The surface this antibody Fv covered was mostly helical, with a little loop at its edges, and mixed hydrophobic side chains with charged and polar ones. It belonged to a Testis-expressed protein 13 A-D N-terminal domain-containing protein from Boreoeutheria. All structures and binding effects here were computed by a model, not measured.

Target: LKPDDPGGGFQHGKVVAFINEKIARHAKGPEFYLENISLSWEETEDKLRAILEDSAVPSKVKEACAWGSLALGLHFTCRQGRFHGHRVQWLQDFAKLHKSDAQALASDVKKLTVQQMENKETAFQLLRQTYANLAEMQKERDLLRWKLLQALGFPRLAPCPVSPPHPLPPFPSSEQV

Starting Fv: VH: QVQLVQSGAEVKKPGSSVKVSCKASGGTFDTLKSSWVRQAPGQGLEWMGWIIEFLEITNYAQKFQGRVIITADESSNTAYMELNSLKSEDTAVYYCAKLILIKVIKGGSRYYTNETIWGQGTMVTVSS VL: DIVLTQTPLSLPVSLGDQASISCRSSQSLLDSDGNSKLHWYLQKPGQSPKLLIYKASNRASGVPDRFSGSGSGTDFTLKISRVEAEDLGVYFCSQERSGLGPTFGAGTKLELK

The two are predicted to dock like this:
Amino acid sequence: LKPDDPGGGFQHGKVVAFINEKIARHAKGPEFYLENISLSWEETEDKLRAILEDSAVPSKVKEACAWGSLALGLHFTCRQGRFHGHRVQWLQDFAKLHKSDAQALASDVKKLTVQQMENKETAFQLLRQTYANLAEMQKERDLLRWKLLQALGFPRLAPCPVSPPHPLPPFPSSEQV
Amino acid sequence: QVQLVQSGAEVKKPGSSVKVSCKASGGTFDTLKSSWVRQAPGQGLEWMGWIIEFLEITNYAQKFQGRVIITADESSNTAYMELNSLKSEDTAVYYCAKLILIKVIKGGSRYYTNETIWGQGTMVTVSS
Amino acid sequence: DIVLTQTPLSLPVSLGDQASISCRSSQSLLDSDGNSKLHWYLQKPGQSPKLLIYKASNRASGVPDRFSGSGSGTDFTLKISRVEAEDLGVYFCSQERSGLGPTFGAGTKLELK
């Protein structure tokens, strides 16, 4: 930590000097700081706890790591301040890009949905017309068969009912496509 | 992209001092550690020392203890190495290497990673 | 200090050959975290060193997969499966074992036959 550095969080030079001396008393102090600066605070705290709970670790090493974690926490605070402006700008640009893409996609989906509904309605009407025409042709066929039977001279027999046409396939509803 | 630019080549007389600078620029980063390494002509690399800038903790190689001073100015992102009482055997290319912390965004996730970046080197010639 | 001994000091190759460089440490480089703190660098003429492999076996960002590192403790190897023209230069191993200053091997010059 530097004296009078506002990013360090301490204003008095003797306090900073004491902290720096404590970190430097063992090589593990600065090493703990460097090894853990890229990790999250939660990961760093877990590593510090493991060191403090390990009875095989000398007290001098535990103290150096504890003082190193103080400096590391202060650096996290300073780092967040320096990176904050870039993070806000990135999030704003990201949100603008995704808003633009979402609007374009929503417009496309709306257009395709309308076109699909129109196509389904056209196909549905064509199928209805085809079924209606088929039913009329079957009815006409049956009438002609009846007339043929009458012309062949079966005067005292009730006409045999012609076999009904096979059932038309179920007409698909607009919901089923 | 972070880049390191070192000060220009110097010619010095024996017994004098040299101070080499190393400035980092290009993006958003923290400098964690600045190291100095030299390479004499036709020889390998020799570590001189480092500074952990936030802590102001220095560590010097025993060979250079008492002759080398490593400092840093965080406001200008510049590290300095001063070597005193120069001898002809100090003729070398002097490199700075900085360990920097960079925020990386991958797949929508944010995390931090370390990267070591080297300067271009500074030739220091000590001759009478 | 930890002494790093590289072999060979000069390695003539043809393009497409496999290359293998050895680094032996005077002391174990295995740290308490289970990692061997041995790194490999390539230095081309007139350029600064470039990190290739860190912690014995991990490729640095942007390093092609033809580079591989192996070993633990005291004996380490860098392999290049198919040498390309851009791979020519001097290869250094280095160590960063906790509590000690870093040291470097003498270098291995990878050059065309």

Numbering runs sequentially along each chain, not by an antibody scheme. Binder residues are marked VH or VL, and each variant was made from, and compared with, the best design so far, called the baseline.

The first edit was VH Ile105Asp, in CDR-H3. The starting design had no reliable pose, so the isoleucine had no assignable contacts. The predicted change in binding was a decrease. The variant could not be placed reliably either, which left the cost of this added charge unexplained.

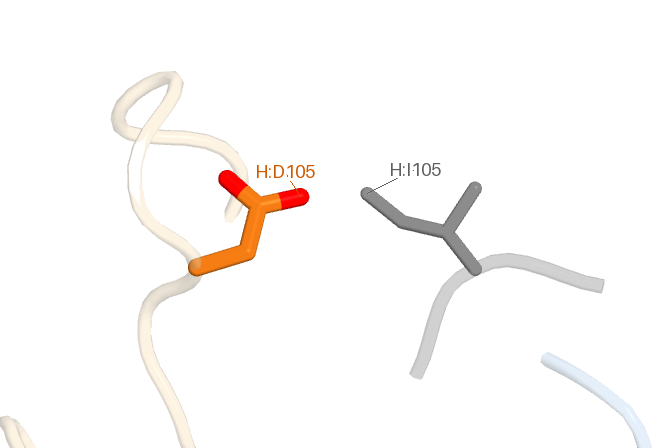
VH Ile105Asp, with no target residue near enough to draw; close-ups show the old side chain in gray, the new one in orange and target residues in blue. Here and below, any dashes link polar atoms that lie close in one sampled model; some don't hold up in repeat predictions, and the text doesn't count them.

VH Thr28Asn exchanged one small polar residue for another in CDR-H1, again with no known contacts to start from. Applied to the baseline, it was predicted to be roughly binding-neutral. The pose stayed uncertain, and the threonine was retained.

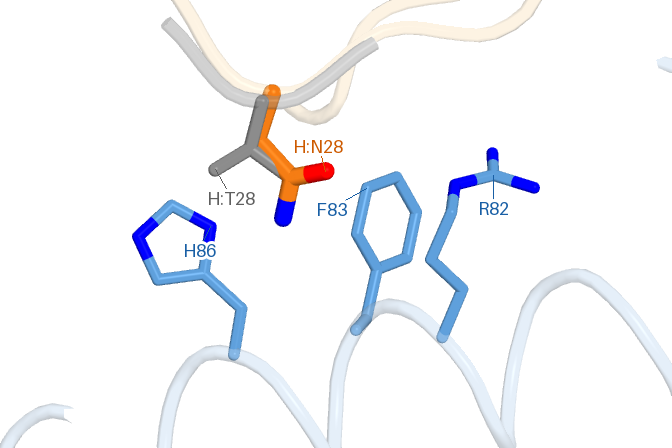
VH Thr28Asn with target Arg82, Phe83 and His86.

VH Asp30Glu lengthened a CDR-H1 acid, whose partners were likewise unknown, by one methylene. In this binder, it was predicted to boost binding greatly, and it became the baseline. A credible pose emerged, in which the glutamate formed a salt bridge with target Arg82, hydrogen-bonded to His75 and lay against both of them and Phe83. Since the charge was unchanged, the extra reach probably made the difference.

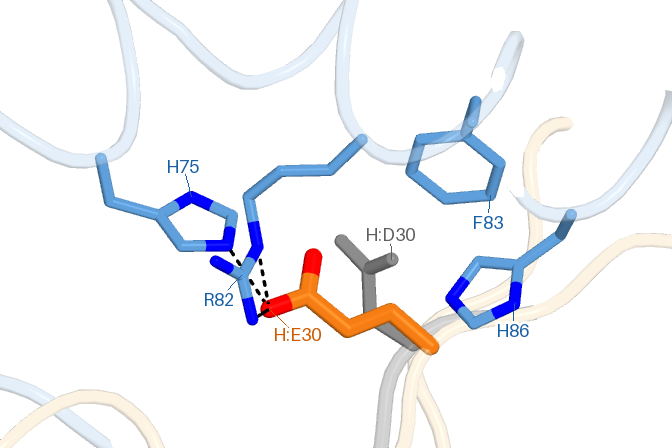
VH Asp30Glu with target His75, Arg82, Phe83 and His86.

VH Leu55Val shortened a CDR-H2 residue that rested on target Ile23, Pro30 and Tyr33 and made a main-chain hydrogen bond with Leu1. Carrying it, the binder was expected to attach far less firmly. The model no longer settled on a pose. Valine, shorter and branched closer to the backbone, probably could not fill this hydrophobic site as leucine had.

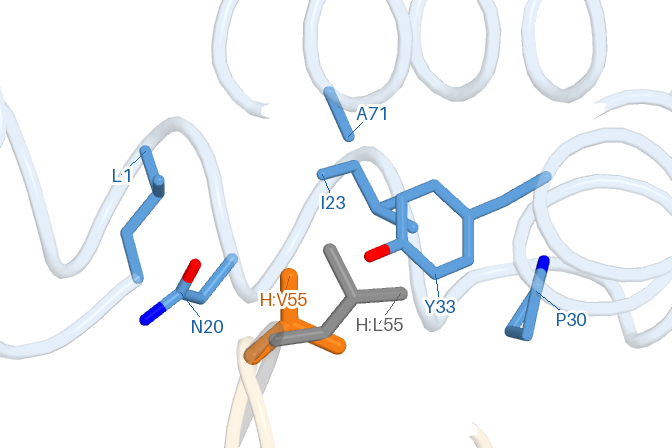
VH Leu55Val with target Leu1, Ile23, Pro30 and Tyr33.

VH Phe29Ser + Leu32Phe changed two CDR-H1 positions. The phenylalanine had only grazed target Phe83 and His86, while the leucine sat against Ile37. The computed effect was a large drop in binding. No dependable pose remained. Removing one ring may have unsettled the loop, or adding the other may have crowded target Ile37, but the two effects could not be separated.

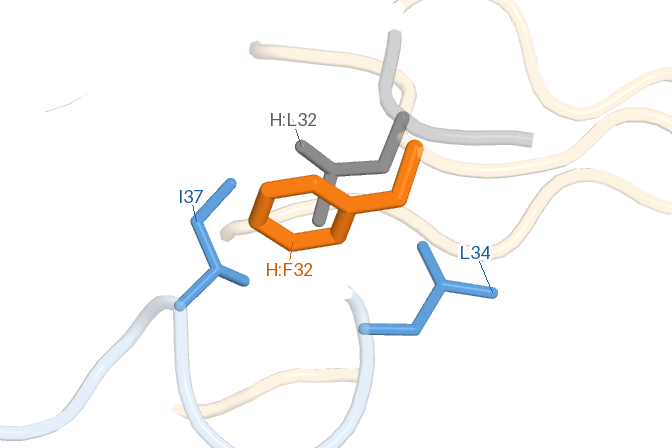
VH Leu32Phe with target Leu34 and Ile37.

VH Asn114Tyr enlarged a CDR-H3 residue that had been in marginal contact with target Leu34, Ile37 and Ser38. Applied to the baseline, it was predicted to disfavor binding strongly. The tyrosine did pack against target Ile37 and Ser38, with hydrogen bonds to Ser38 and the backbone of Leu34 and Glu35. Elsewhere, though, VH Thr28 lost its packing on target Phe83, VH Phe54 on Arg82 and VH Glu30 on His75. VH Glu30 picked up a salt bridge with target Arg79, but VH Glu74 came near the like-charged target Asp5. The ring probably bought its local contacts by shifting the wider interface.

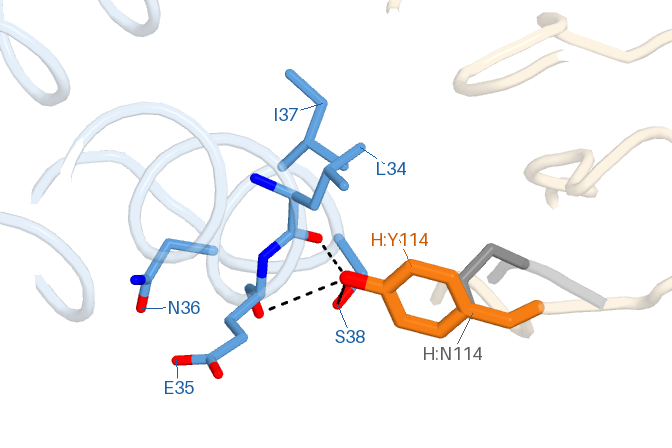
VH Asn114Tyr with target Leu34, Glu35, Ile37 and Ser38.

VH Glu56Trp replaced a CDR-H2 acid lying against target Leu1 and Lys2. In this binder, it was predicted to boost binding plainly, and it joined the baseline. The tryptophan kept both contacts and added target Pro3. The glutamate had formed no salt bridge with that lysine, so a broad ring covering the nonpolar parts of all three residues was probably more useful than a charge.

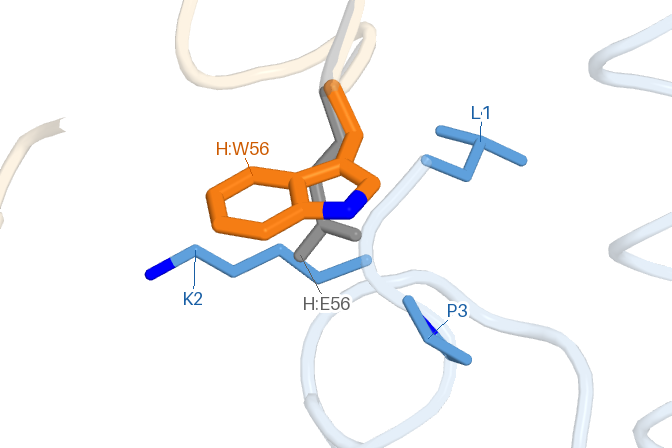
VH Glu56Trp with target Leu1, Lys2 and Pro3.

VH Leu55Tyr + Tyr112Val altered the leucine on target Ile23, Pro30 and Tyr33, together with a CDR-H3 tyrosine that packed against target Ser38, Arg79 and Phe83 and hydrogen-bonded to Gln80. Carrying both edits, the binder was expected to attach much less firmly. Its placement became uncertain. Two well-connected residues had changed at once, and either could have been responsible.

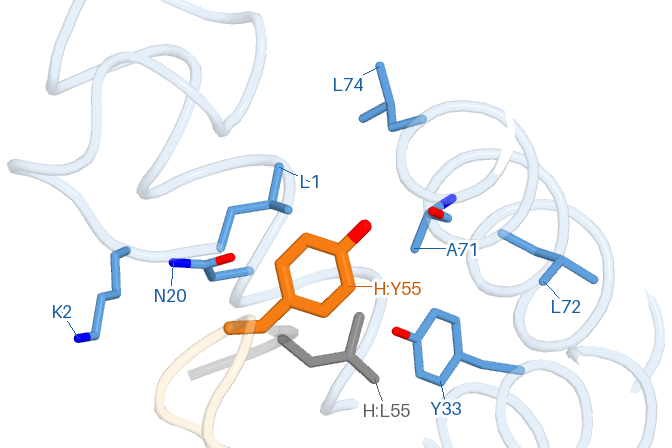
VH Leu55Tyr with target Leu1, Asn20, Tyr33, Ala71 and Leu74.

VH Tyr112Asp changed that same tyrosine alone, putting an acid where the ring had met target Ser38, Arg79, Gln80 and Phe83. The predicted change in binding was a clear decrease. The aspartate still touched target Ser38 and made a salt bridge with Arg79, but the Gln80 hydrogen bond and Phe83 packing were gone. VH Glu30 and VH Leu101 also came off target Phe83, and VH Phe54 off Arg82. An ion pair apparently could not make up for the ring's packing.

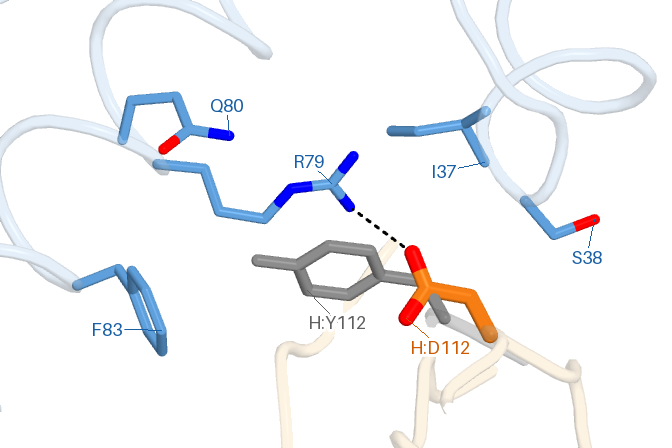
VH Tyr112Asp with target Ser38, Arg79, Gln80 and Phe83.

VH Ile57Val trimmed a methyl group from a CDR-H2 residue resting on target Ile23 and Ala24. Applied to the baseline, it was predicted to be about binding-neutral, and it was not carried forward. The valine left those partners and only brushed target Pro30, while VL Asp31 traded one nearby acid, target Glu31, for another, Glu35. The isoleucine's packing had evidently contributed little.

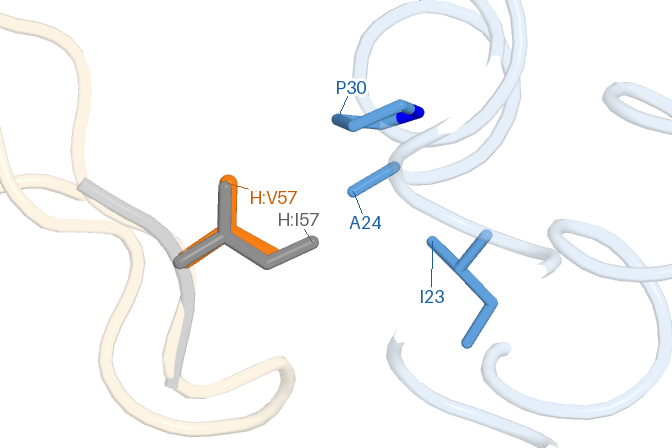
VH Ile57Val with target Ile23, Ala24 and Pro30.

VH Leu55Trp + Trp56Phe changed neighbors in CDR-H2: the leucine on target Ile23, Pro30 and Tyr33, and the tryptophan on Leu1, Lys2 and Pro3. In this binder, the pair was predicted to reduce binding sharply. VH Trp55 reached target Ile23, Tyr33, Ala71 and Leu74, but gave up Pro30 and the main-chain bond with Leu1. VH Phe56 held no lasting contact, and VH Leu101 lost target Ile37. The bulkier residue may have pulled the loop off the target's N-terminus, although the smaller ring beside it could also have been at fault.

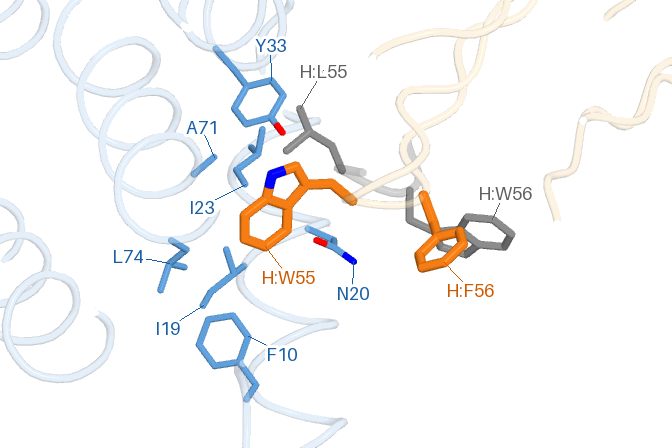
VH Leu55Trp + Trp56Phe with target Ile23, Tyr33, Ala71 and Leu74.

VH Phe29Val + Leu32His returned to the phenylalanine that skimmed target Phe83 and His86 and the leucine on Ile37. Carrying these edits, the binder was expected to attach far less firmly. The valine made no steady contact, while the histidine stayed on target Ile37. VH Glu30 gained a salt bridge with target Arg79 and VH Ile52 gained Pro30, but packing was lost between VH Glu30 and target Phe83, VH Phe54 and Arg82, and VH Leu101 and Ile37. This suggested that one or both original residues helped position the loops.

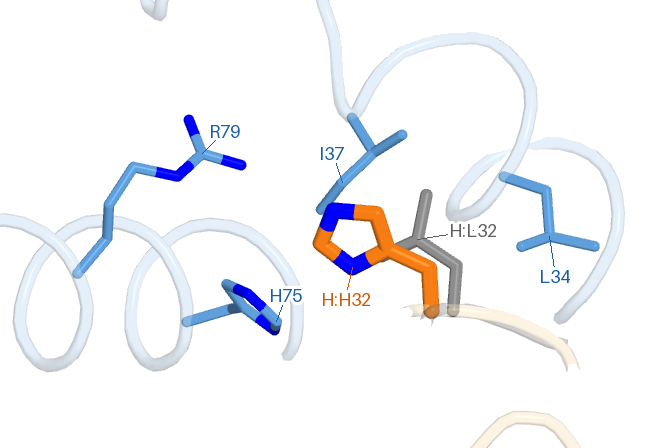
VH Leu32His with target Leu34, Ile37, His75 and Arg79.

VH Glu30Asp + Tyr112Arg shortened the acid engaging target His75, Arg82 and Phe83, and replaced the tyrosine on Ser38, Arg79, Gln80 and Phe83. The computed effect on binding was a large decrease. The pose became unreliable, as it had been whenever VH position 30 held aspartate. That reversal might have been enough, though a positive charge near target Arg79 could have added to it.

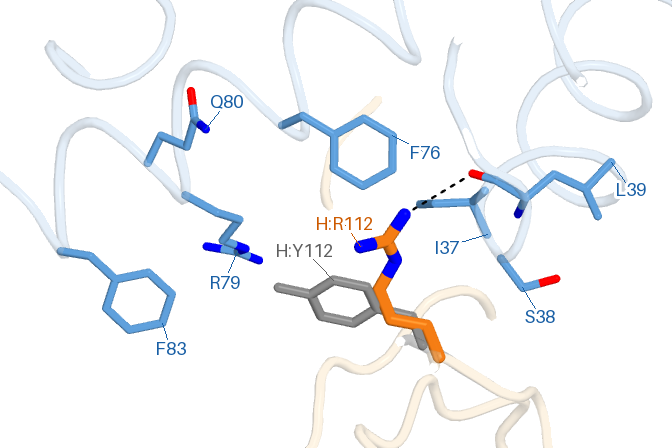
VH Tyr112Arg with target Ser38, Arg79, Gln80 and Phe83.

VH Leu55Ile + Ile57Leu swapped isomers at the residue on target Ile23, Pro30 and Tyr33 and the one on Ile23 and Ala24. Applied to the baseline, the pair was predicted to disfavor binding heavily. No trustworthy pose was found. Isoleucine branches near the backbone, like the valine tried earlier at VH position 55, which made that edit the likelier cause without isolating it.

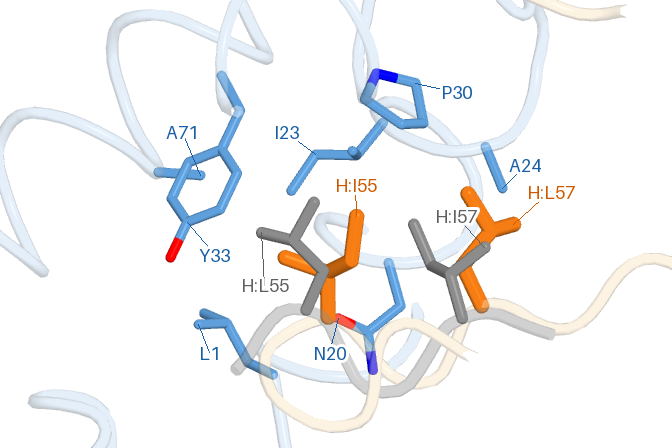
VH Leu55Ile + Ile57Leu with target Leu1, Ile23, Ala24, Pro30 and Tyr33.

VH Ile57Leu + VL Ser98Gln changed the isoleucine on target Ile23 and Ala24 and a CDR-L3 serine hydrogen-bonded to target Glu31. In this binder, the pair was predicted to boost binding plainly, and both edits entered the baseline. The leucine packed against target Pro30 instead, the glutamine kept only a glancing contact with Glu31, and VH Ile52 lost Tyr33. These contacts did not explain the gain, and neither edit could be credited alone. Leucine was at least tolerated here, which pointed further toward VH Leu55Ile in the preceding variant.

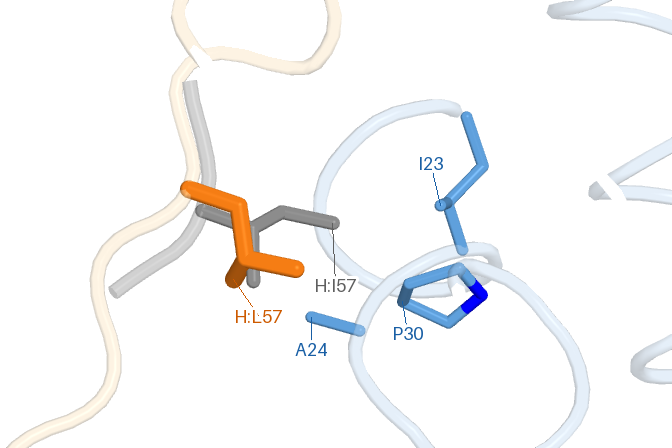
VH Ile57Leu with target Ile23, Ala24 and Pro30.

VH Ile52Thr put a smaller, polar residue where CDR-H2 rested on target Leu34. Carrying it, the binder was expected to attach much less firmly. The model could no longer place it with confidence. Threonine keeps isoleucine's branching, so the likely problem was lost hydrophobic bulk and a hydroxyl facing a leucine.

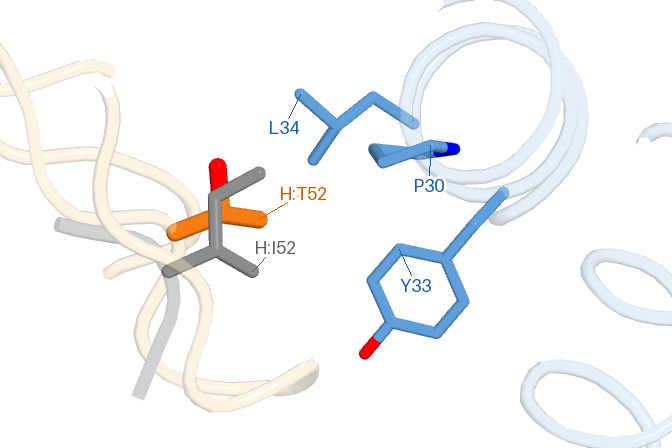
VH Ile52Thr with target Pro30, Tyr33 and Leu34.

The best design overall carried VH Asp30Glu + Glu56Trp + Ile57Leu + VL Ser98Gln. It was predicted to bind far better than the start, with moderate confidence in the modelled interface.

Final Fv: VH: QVQLVQSGAEVKKPGSSVKVSCKASGGTFETLKSSWVRQAPGQGLEWMGWIIEFLWLTNYAQKFQGRVIITADESSNTAYMELNSLKSEDTAVYYCAKLILIKVIKGGSRYYTNETIWGQGTMVTVSS VL: DIVLTQTPLSLPVSLGDQASISCRSSQSLLDSDGNSKLHWYLQKPGQSPKLLIYKASNRASGVPDRFSGSGSGTDFTLKISRVEAEDLGVYFCSQERQGLGPTFGAGTKLELK

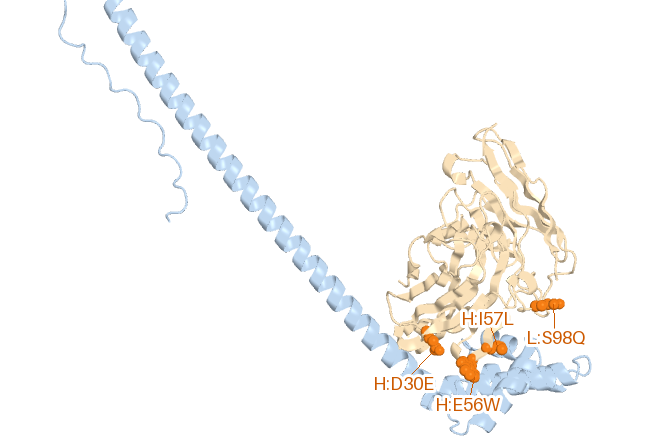
The final complex, with the target in pale blue, the binder in pale orange and side chains that differ from the start as orange spheres.

For this target, the predictions favored a VH-led interface with a hydrophobic CDR-H2: isoleucine at VH 52 on target Leu34, leucine at VH 55 on Ile23, Pro30 and Tyr33, and tryptophan at VH 56 across the N-terminus. VH Phe54, never varied, touched target Tyr33, Leu74, His75, Cys78 and Arg82, and shared with VH Leu55 the main-chain bonding to Leu1. VH position 57 accepted several aliphatic residues.

On the polar side, they favored an acid with glutamate's reach at VH 30, facing target His75 and Arg82, and tyrosine at VH 112, combining packing on target Phe83 with a hydrogen bond to Gln80. Unedited support came from VH Glu53 and VH Glu74, paired with target Lys2 and Arg82 respectively, VH Leu101 on Ile37, Ser38 and Phe83, and VH Lys103 on Gln80.

They disfavored a small polar residue at VH 52, a bulky ring at VH 114, aspartate at VH 105 or 112, and every variant that replaced VH Leu55 or the VH Phe29 and Leu32 pair. New hydrogen bonds and salt bridges did not improve predicted binding when established packing was lost along the way.